The surface this binder covers, on a DUF4375 domain-containing protein from the Bacillus cereus group, has two main parts. One is the target's N-terminal helix and the loop after it, which offer tyrosines, lysines and exposed backbone. The other is a helical patch rich in aromatic side chains and bordered by aspartates. Every structure and outcome described here is a computed prediction, plausible but untested by experiment.

Target sequence: MNLTLKKKYYNPIKPSNFSDTDKEVLKKAIAAMELQETKYYVEESNSYQLVWQDILLGILTKEEATSGLGYFICHYGYNMWNDLSDLFDEVFNMPKPPNQLFDFNRAHRETQEYQDFVKIYTKEKLRIIQKYINDWNQNESNVVEKSLVTS

Starting minibinder, 93 residues: SEQIKKEALKLLFEAEREVKDAGNNAEKIKEALKKFEEKLKKVAPESDLSELKDLISDIMKILDDPNVNLTPEKKKELMEIVSYVFFKSVFAQ

A model of the two together, with the target as the first chain:
């Protein structure tokens, strides 16, 4: 029943006219995904997949967290990671994968053309979000030092 | 506008709360979703709400089934779909 509704209504989300605040929130959501996948997601547990919201709340400003989009994403965005990534790609005009290869299974993912795309995409994404990753890593180091002192 | 997004989001939280509070009462859930749709049209008149209206209509049909199972999990799943279409209509349109 709910699968039938999802088939009907879970279609690609189109780009929107995001405000500057909306764009910042979107960048920080993607940065939080990157942080979770590279620092906190190891193949051991689904519990690490739920930490994204905690990271995001730590990097949003108060204004961003209380914005309409910021508040929505903090409450509902966890279930929309792929849709948020697609929105990021559209809003920031990210490089697109080789079009024809997507239709032939995952064999295209082993081609040099696709691997070159991944490198270009990753470089551009980091250019946009690296600041937020660096800020988080500096704050985490301070928390770790404080924890070691108090424990 | 940012104010419209905030007002619309308050309506979504109100609907979610009313659906949770409705328990197994399908008529209270229908009433909550109708109220949500009506208030959202007033707050966001420039948004294309046709897909959300269609979703709510489909949910009404599900709730008309006398054998419907209204567990907290099923209601949460319905509201997740509602929140997804709401996002498309209000934030990503």
């Amino acid at each position: 029943m709910n699968l039938t509704l999802k088939k009907k209504y879970y279609n690609p989300i189109k780009p929107s006219n995001f405000s500057d605040t909306d764009k910042e929130v979107l960048k920080k959501a993607i940065a939080a995904m990157e942080l979770q996948e590279t620092k906190y997601y190891v193949e051991e547990s689904n519990s690490y997949q739920l930490v994204w919201q905690d990271i995001l709340l730590g990097i949003l400003t108060k204004e961003e967290a209380t914005s309409g989009l910021g508040y929505f994403i903090c409450h509902y965005g966890y279930n929309m990671w792929n849709d948020l990534s697609d929105l990021f790609d559209e809003v920031f005009n990210m490089p697109k994968p080789p079009n024809q290869l997507f239709d032939f299974n995952r064999a295209h993912r082993e081609t040099q053309e696709y691997q070159d795309f991944v490198k270009i995409y990753t470089k551009e994404k980091l250019r946009i979000i690296q600041k937020y990753i660096n800020d988080w890593n500096q704050n985490e180091s301070n928390v770790v030092e404080k924890s070691l002192v108090t424990s | 506008s940012e104010q419209i997004k905030k007002e619309a989001l308050k309506l979504l939280f109100e609907a979610e709360r009313e659906v949770k509070d409705a328990g197994n009462n399908a008529e209270k859930i229908k009433e909550a979703l109708k109220k949500f749709e009506e208030k959202l049209k007033k707050v966001a008149p420039e948004s294309d709400l046709s897909e959300l209206k269609d979703l709510i209509s489909d949910i009404m049909k599900i709730l008309d089934d006398p054998n419907v199972n209204l567990t907290p999990e099923k209601k949460k799943e319905l509201m997740e779909i509602v929140s997804y279409v709401f996002f498309k209509s209000v934030f990503a349109q």

The binder's helix 1 lays L9, L12 and F13 against the target's aromatic patch of Y71, F72, H75 and Y76. Helix 3 gathers around target Y9, and helix 4 spans both parts of the site. Each trial mutates the current lead, meaning the best design so far, and is judged against it. Mutations always refer to the binder.

Trial 1, Y84R, scores above the starting design. The tyrosine on helix 4 rests against target Y10, I13 and M80 and hydrogen-bonds to D83 and the N11 backbone. Arginine gives up M80 but keeps the other partners, adds a hydrogen bond to the target's Y9 backbone and forms a salt bridge with D83. A long, positive side chain probably suits this mix of hydrophobic surface, backbone and acid. The variant becomes the current lead.

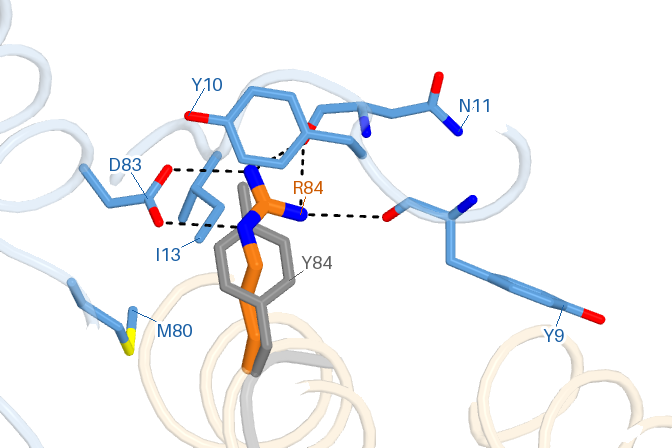
Y84R, with the old side chain in gray, the new in orange, and target Y9, Y10, N11, I13, M80 and D83 in blue. In every panel, a dashed line is a polar contact in that particular model; the text goes by what most predictions agree on, which may be fewer bonds.

Trial 2, R84S+F86V+F87M, is predicted to bind far worse. In the current lead, R84 pairs with target D83, binder F86 touches target F72, and binder F87 nestles among target I13, L69, F72, M80 and L87. The variant cannot be placed reliably on the target. Removing a charge and two rings plausibly strips too much from helix 4, but their shares cannot be separated.

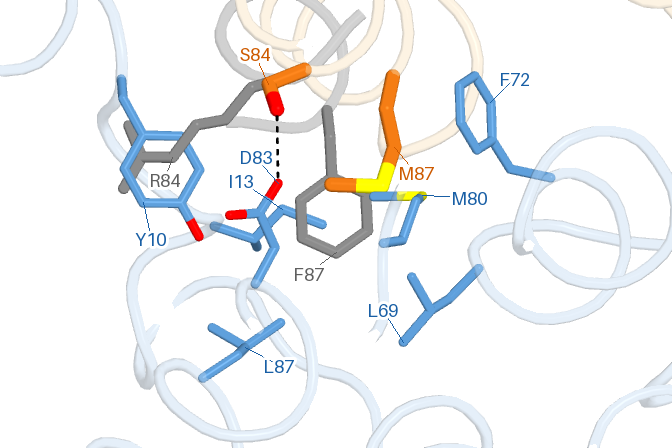
R84S and F87M with target Y10, I13, L69, F72, M80, D83 and L87.

With K6H+R84H in trial 3, predicted affinity is much lower. Binder H6 keeps the lysine's hydrogen bond to the backbone of target T66 while moving from S67 to Y71. Binder H84 still reaches target D83, but a hydrogen bond replaces the salt bridge, and the bond to the Y9 backbone disappears. A shorter, mostly neutral histidine may be a poor substitute for arginine, though position 6 could also contribute.

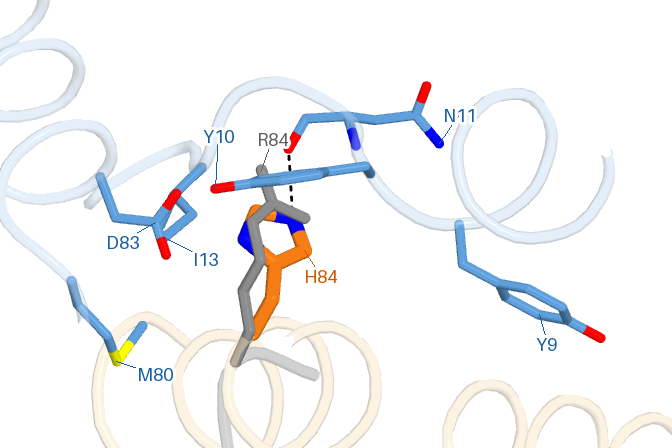
R84H beside target Y9, Y10, N11, I13, M80 and D83.

Trial 4, L9A+L78G, scores far below the current lead. Alanine at binder position 9 still touches target Y71 and F72, and position 78 only grazes the target's N-terminus before and after. The direct contacts therefore explain little. Glycine may destabilize helix 4, and removing either leucine may loosen the binder's own packing.

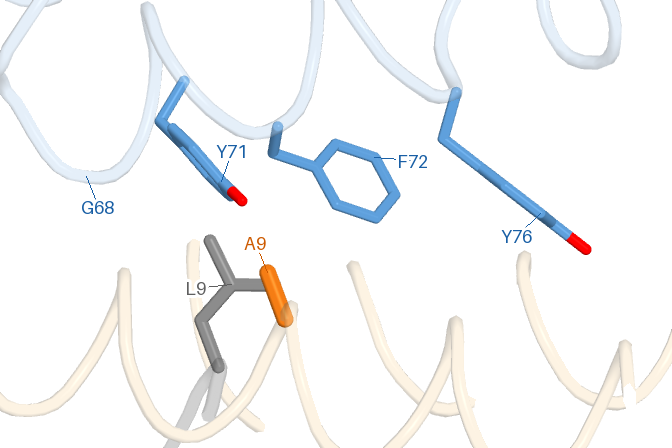
L9A facing target G68, Y71, F72 and Y76.

In trial 5, E2R is predicted to bind much worse. The glutamate hydrogen-bonds to the backbone of target G68 and lies near the like-charged target D22. Reversing its charge might look helpful, yet no dependable bound arrangement emerges. One inference is that the backbone bond matters more than the repulsion: near the start of a target helix, free amide groups favor an acceptor, which arginine's side chain cannot supply.

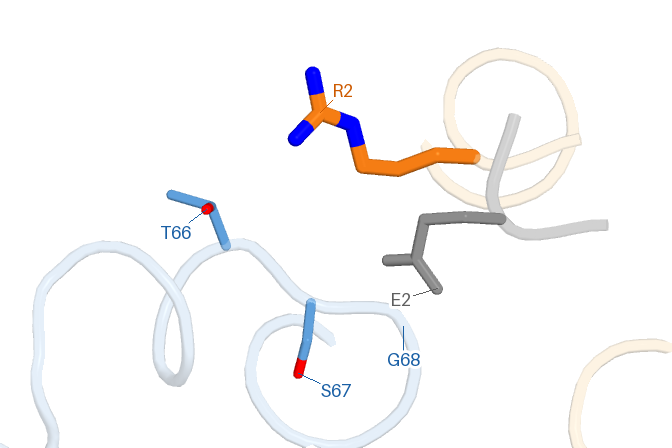
E2R near target T66, S67 and G68.

Trial 6 makes E16L, and predicted affinity is far lower. The glutamate on helix 1 both leans on target Y76 and hydrogen-bonds to it. Leucine finds no lasting partner, and binder L12 also loses touch with Y76. In this design, the polar link seems to help hold that stretch of helix against the tyrosine.

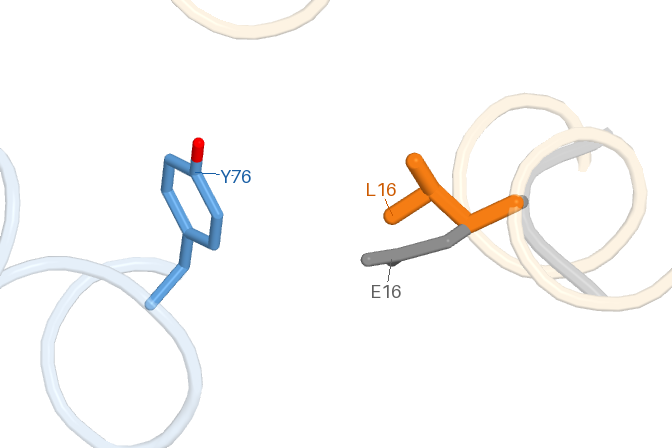
E16L next to target Y76.

D54K, in trial 7, scores below the current lead. This helix 3 position keeps its backbone hydrogen bond to target Y9 but stops packing against that residue, and the new positive charge sits close to target K8. Repulsion between the lysines, along with the lost packing, is a reasonable explanation.

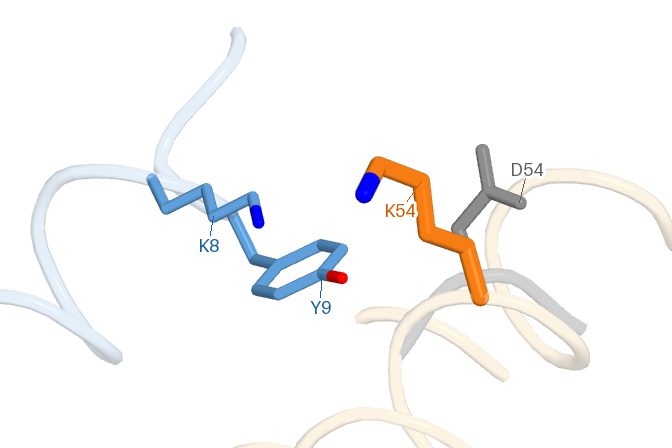
D54K with target K8 and Y9.

Trial 8 combines E51L+F91Q+Q93D and is predicted to bind far worse. Beforehand, binder E51 lies against target Y9, F91 covers target G68, L69 and F72, and the backbone of Q93 bonds to target S16. The variant's placement is too uncertain to read new contacts from. Putting polar glutamine on a hydrophobic patch is a likely cost, although this trial does not isolate it.

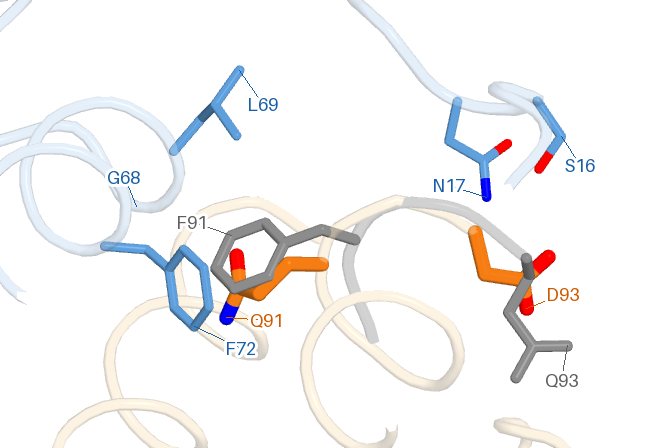
F91Q and Q93D, overlaid on the earlier design's pose, with target S16, N17, G68, L69 and F72.

Predicted affinity is much lower for L55E in trial 9. The leucine on helix 3 sits against target L5 and Y9, with its backbone hydrogen-bonded to Y9. With glutamate, the model settles on no trustworthy complex. Burying a carboxylate against these side chains probably costs more in lost hydration than it can recover.

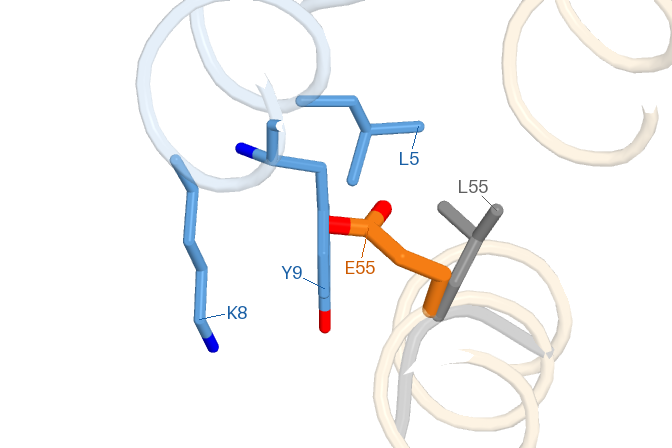
L55E, overlaid on the earlier design's pose, with target L5, K8 and Y9.

Trial 10, E2D+E80D, is predicted to bind better. Both mutations shorten an acidic side chain by one carbon. Binder D2 retains the bond to the target's G68 backbone, picks up S67 and is no longer close to D22. Binder D80 keeps a hydrogen bond to target N79 while losing its packing there, and binder K88 gains a bond to the target's N11 backbone. Keeping the acceptor while easing repulsion may explain the gain, but neither mutation is tested alone. Both are carried forward.

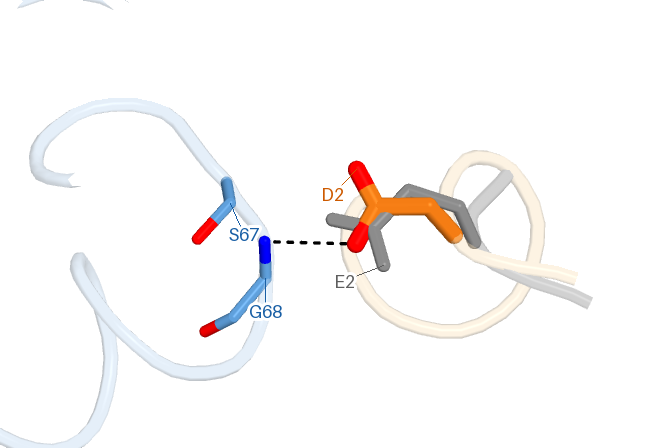
E2D beside target S67 and G68.

In trial 11, F91W scores far below the current lead. Tryptophan keeps target G68 and L69, reaches F18, and forms hydrogen bonds with D22 and, backbone to backbone, N17. It loses the phenylalanine's contact with target F72, however, and binder K88 lets go of the target's N11 backbone. The larger ring may fit this patch less well, a reminder that new contacts need not improve a design.

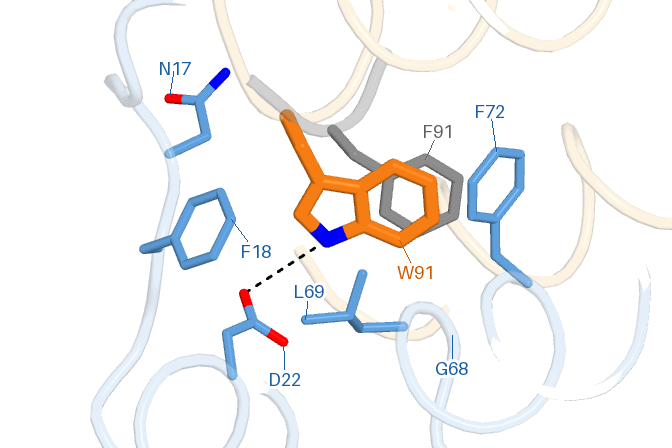
F91W among target N17, F18, D22, G68, L69 and F72.

Trial 12, D2E+K6R+K88R, has much lower predicted affinity. Glutamate returns binder position 2 to the neighborhood of target D22, and R6 only brushes target T66 and S67, where lysine rested against S67. Binder R88 keeps target N11 and I13 and adds a bond to the Y9 backbone. The helix 1 changes look like the more probable cause, though R88 cannot be cleared.

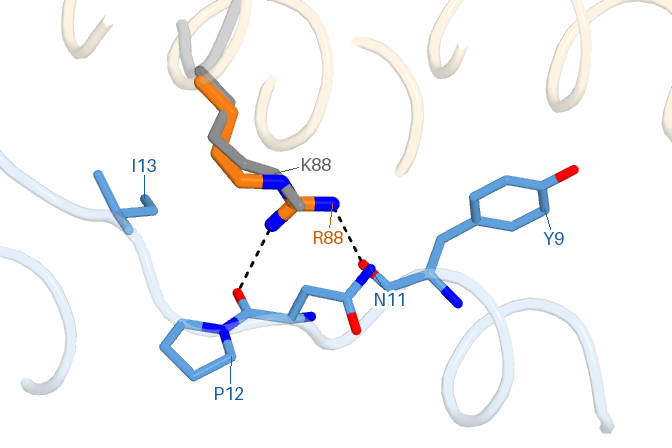
K88R with target Y9, N11, P12 and I13.

L9S+E16L+F87L, in trial 13, scores above the current lead. Binder S9 keeps target Y71 but releases F72 and Y76. Binder L16 packs against target Y76 without the former hydrogen bond. Leucine at binder position 87 leaves target I13, L69 and F72, retains target M80 and L87, and adds D83. Meanwhile binder K6 settles against target T66 and Y71.

E16L alone scored far lower in trial 6, so its effect appears to depend on the surrounding sequence. Smaller side chains at 9 and 87 may let helix 1 seat differently, but the contacts do not single out a cause. All three mutations enter the current lead.

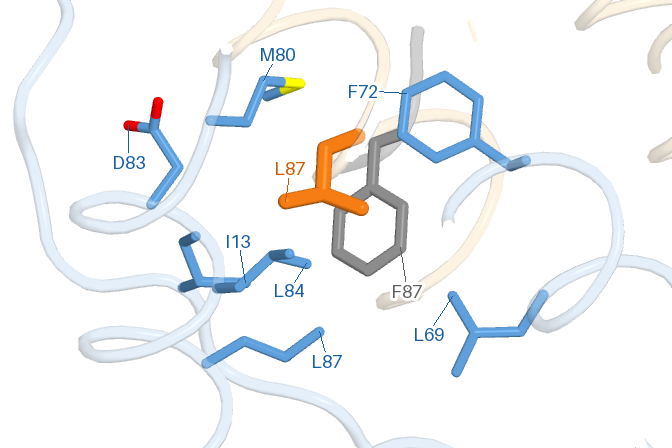
F87L among target I13, L69, F72, M80, D83, L84 and L87.

Trial 14, E51M, is predicted to bind much worse. Methionine preserves the packing against target Y9 but loses glutamate's hydrogen bond to target N11. Binder K88 also switches from the side chain of N11 to its backbone. This suggests a small polar network around the asparagine that a hydrophobic replacement cannot maintain.

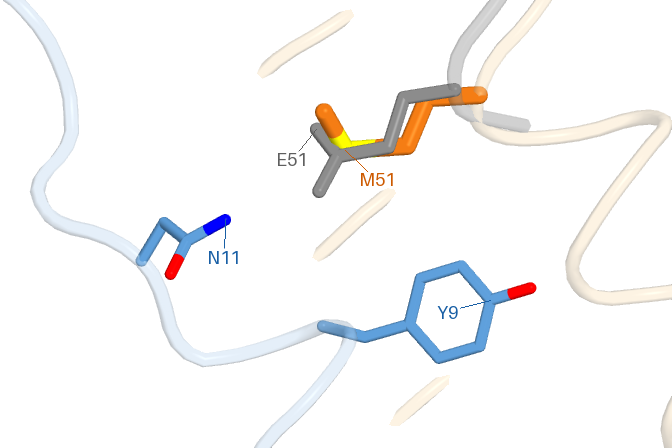
E51M next to target Y9 and N11.

For K6M in trial 15, predicted affinity is far lower. The lysine hydrogen-bonds to the backbone of target T66 and lies along T66, S67 and Y71. With methionine the binder shifts, and the residue meets target K28 and A29 instead. Lysine's polar tip probably helps fix the position of helix 1, something methionine cannot do despite its similar length.

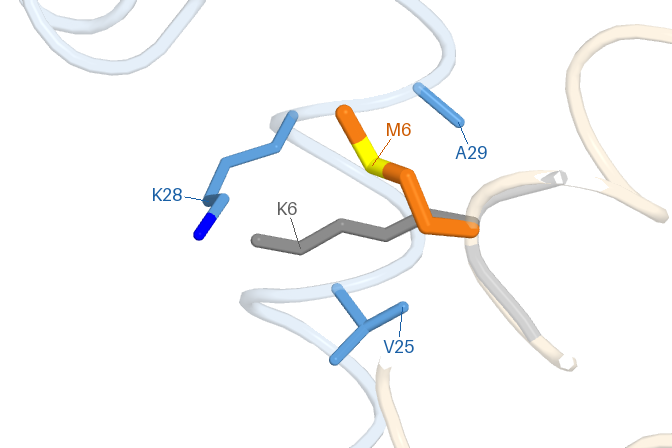
K6M, with the old binder overlaid on the new pose, near target V25, K28 and A29.

Trial 16, A92N, scores far below the current lead. The alanine, in the binder's C-terminal tail, touches target P15, and asparagine keeps that contact and adds target K14. These contacts do not account for the drop.

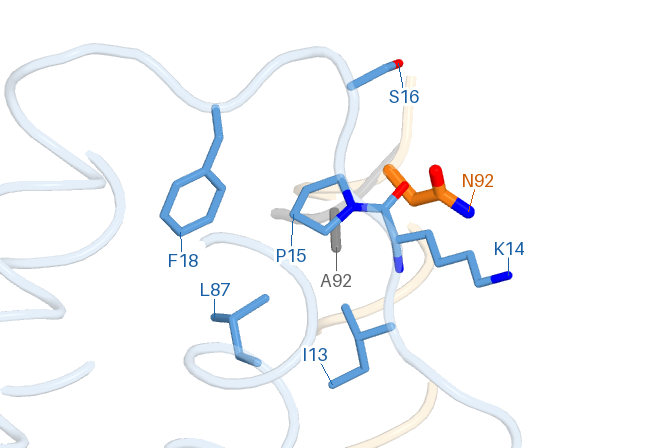
A92N with target I13, K14, P15, S16, F18 and L87.

The best design overall is the one from trial 13. It carries E2D+L9S+E16L+E80D+Y84R+F87L, scores far above the start and has a confidently modelled interface.

Final sequence: SDQIKKEASKLLFEALREVKDAGNNAEKIKEALKKFEEKLKKVAPESDLSELKDLISDIMKILDDPNVNLTPEKKKELMDIVSRVFLKSVFAQ

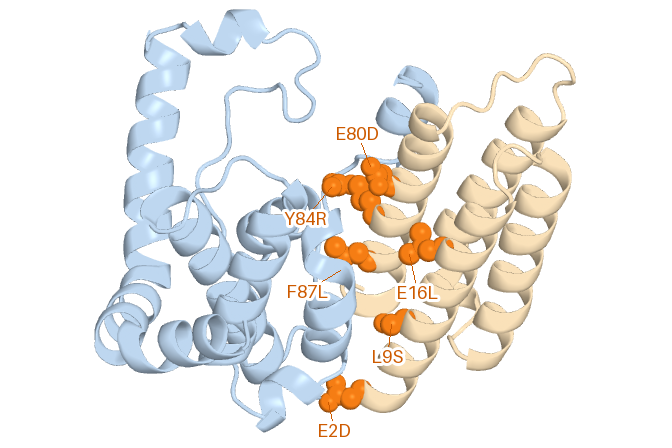
The whole final complex, with the target in pale blue, the binder in pale orange and side chains that differ from the start as orange spheres.

The predictions favor a binder that combines hydrophobic packing with well-placed polar anchors. On helix 4, they favor arginine at 84, the only improvement isolated by a single mutation, which in the final design pairs with target D83 and D86. Phenylalanines at binder positions 86 and 91 cover target F72, and lysine at 88 bonds to target Y9 and N11. On helix 3, the preference is for leucine at 55 against target Y9 and glutamate at 51 to bond with target N11. On helix 1, it is for a short acid at 2 and lysine at 6, both gripping the target's backbone around T66 to G68. Serine at 9 and leucines at 16 and 87 are supported only as a set, as are the aspartates at 2 and 80.

The same predictions argue against positive charge at binder positions 2 or 54, an acid at 55, methionine in place of the polar anchors at 6 or 51, tryptophan at 91 and asparagine at 92. They also disfavor giving up the hydrogen bond from position 16 to target Y76 without accompanying changes.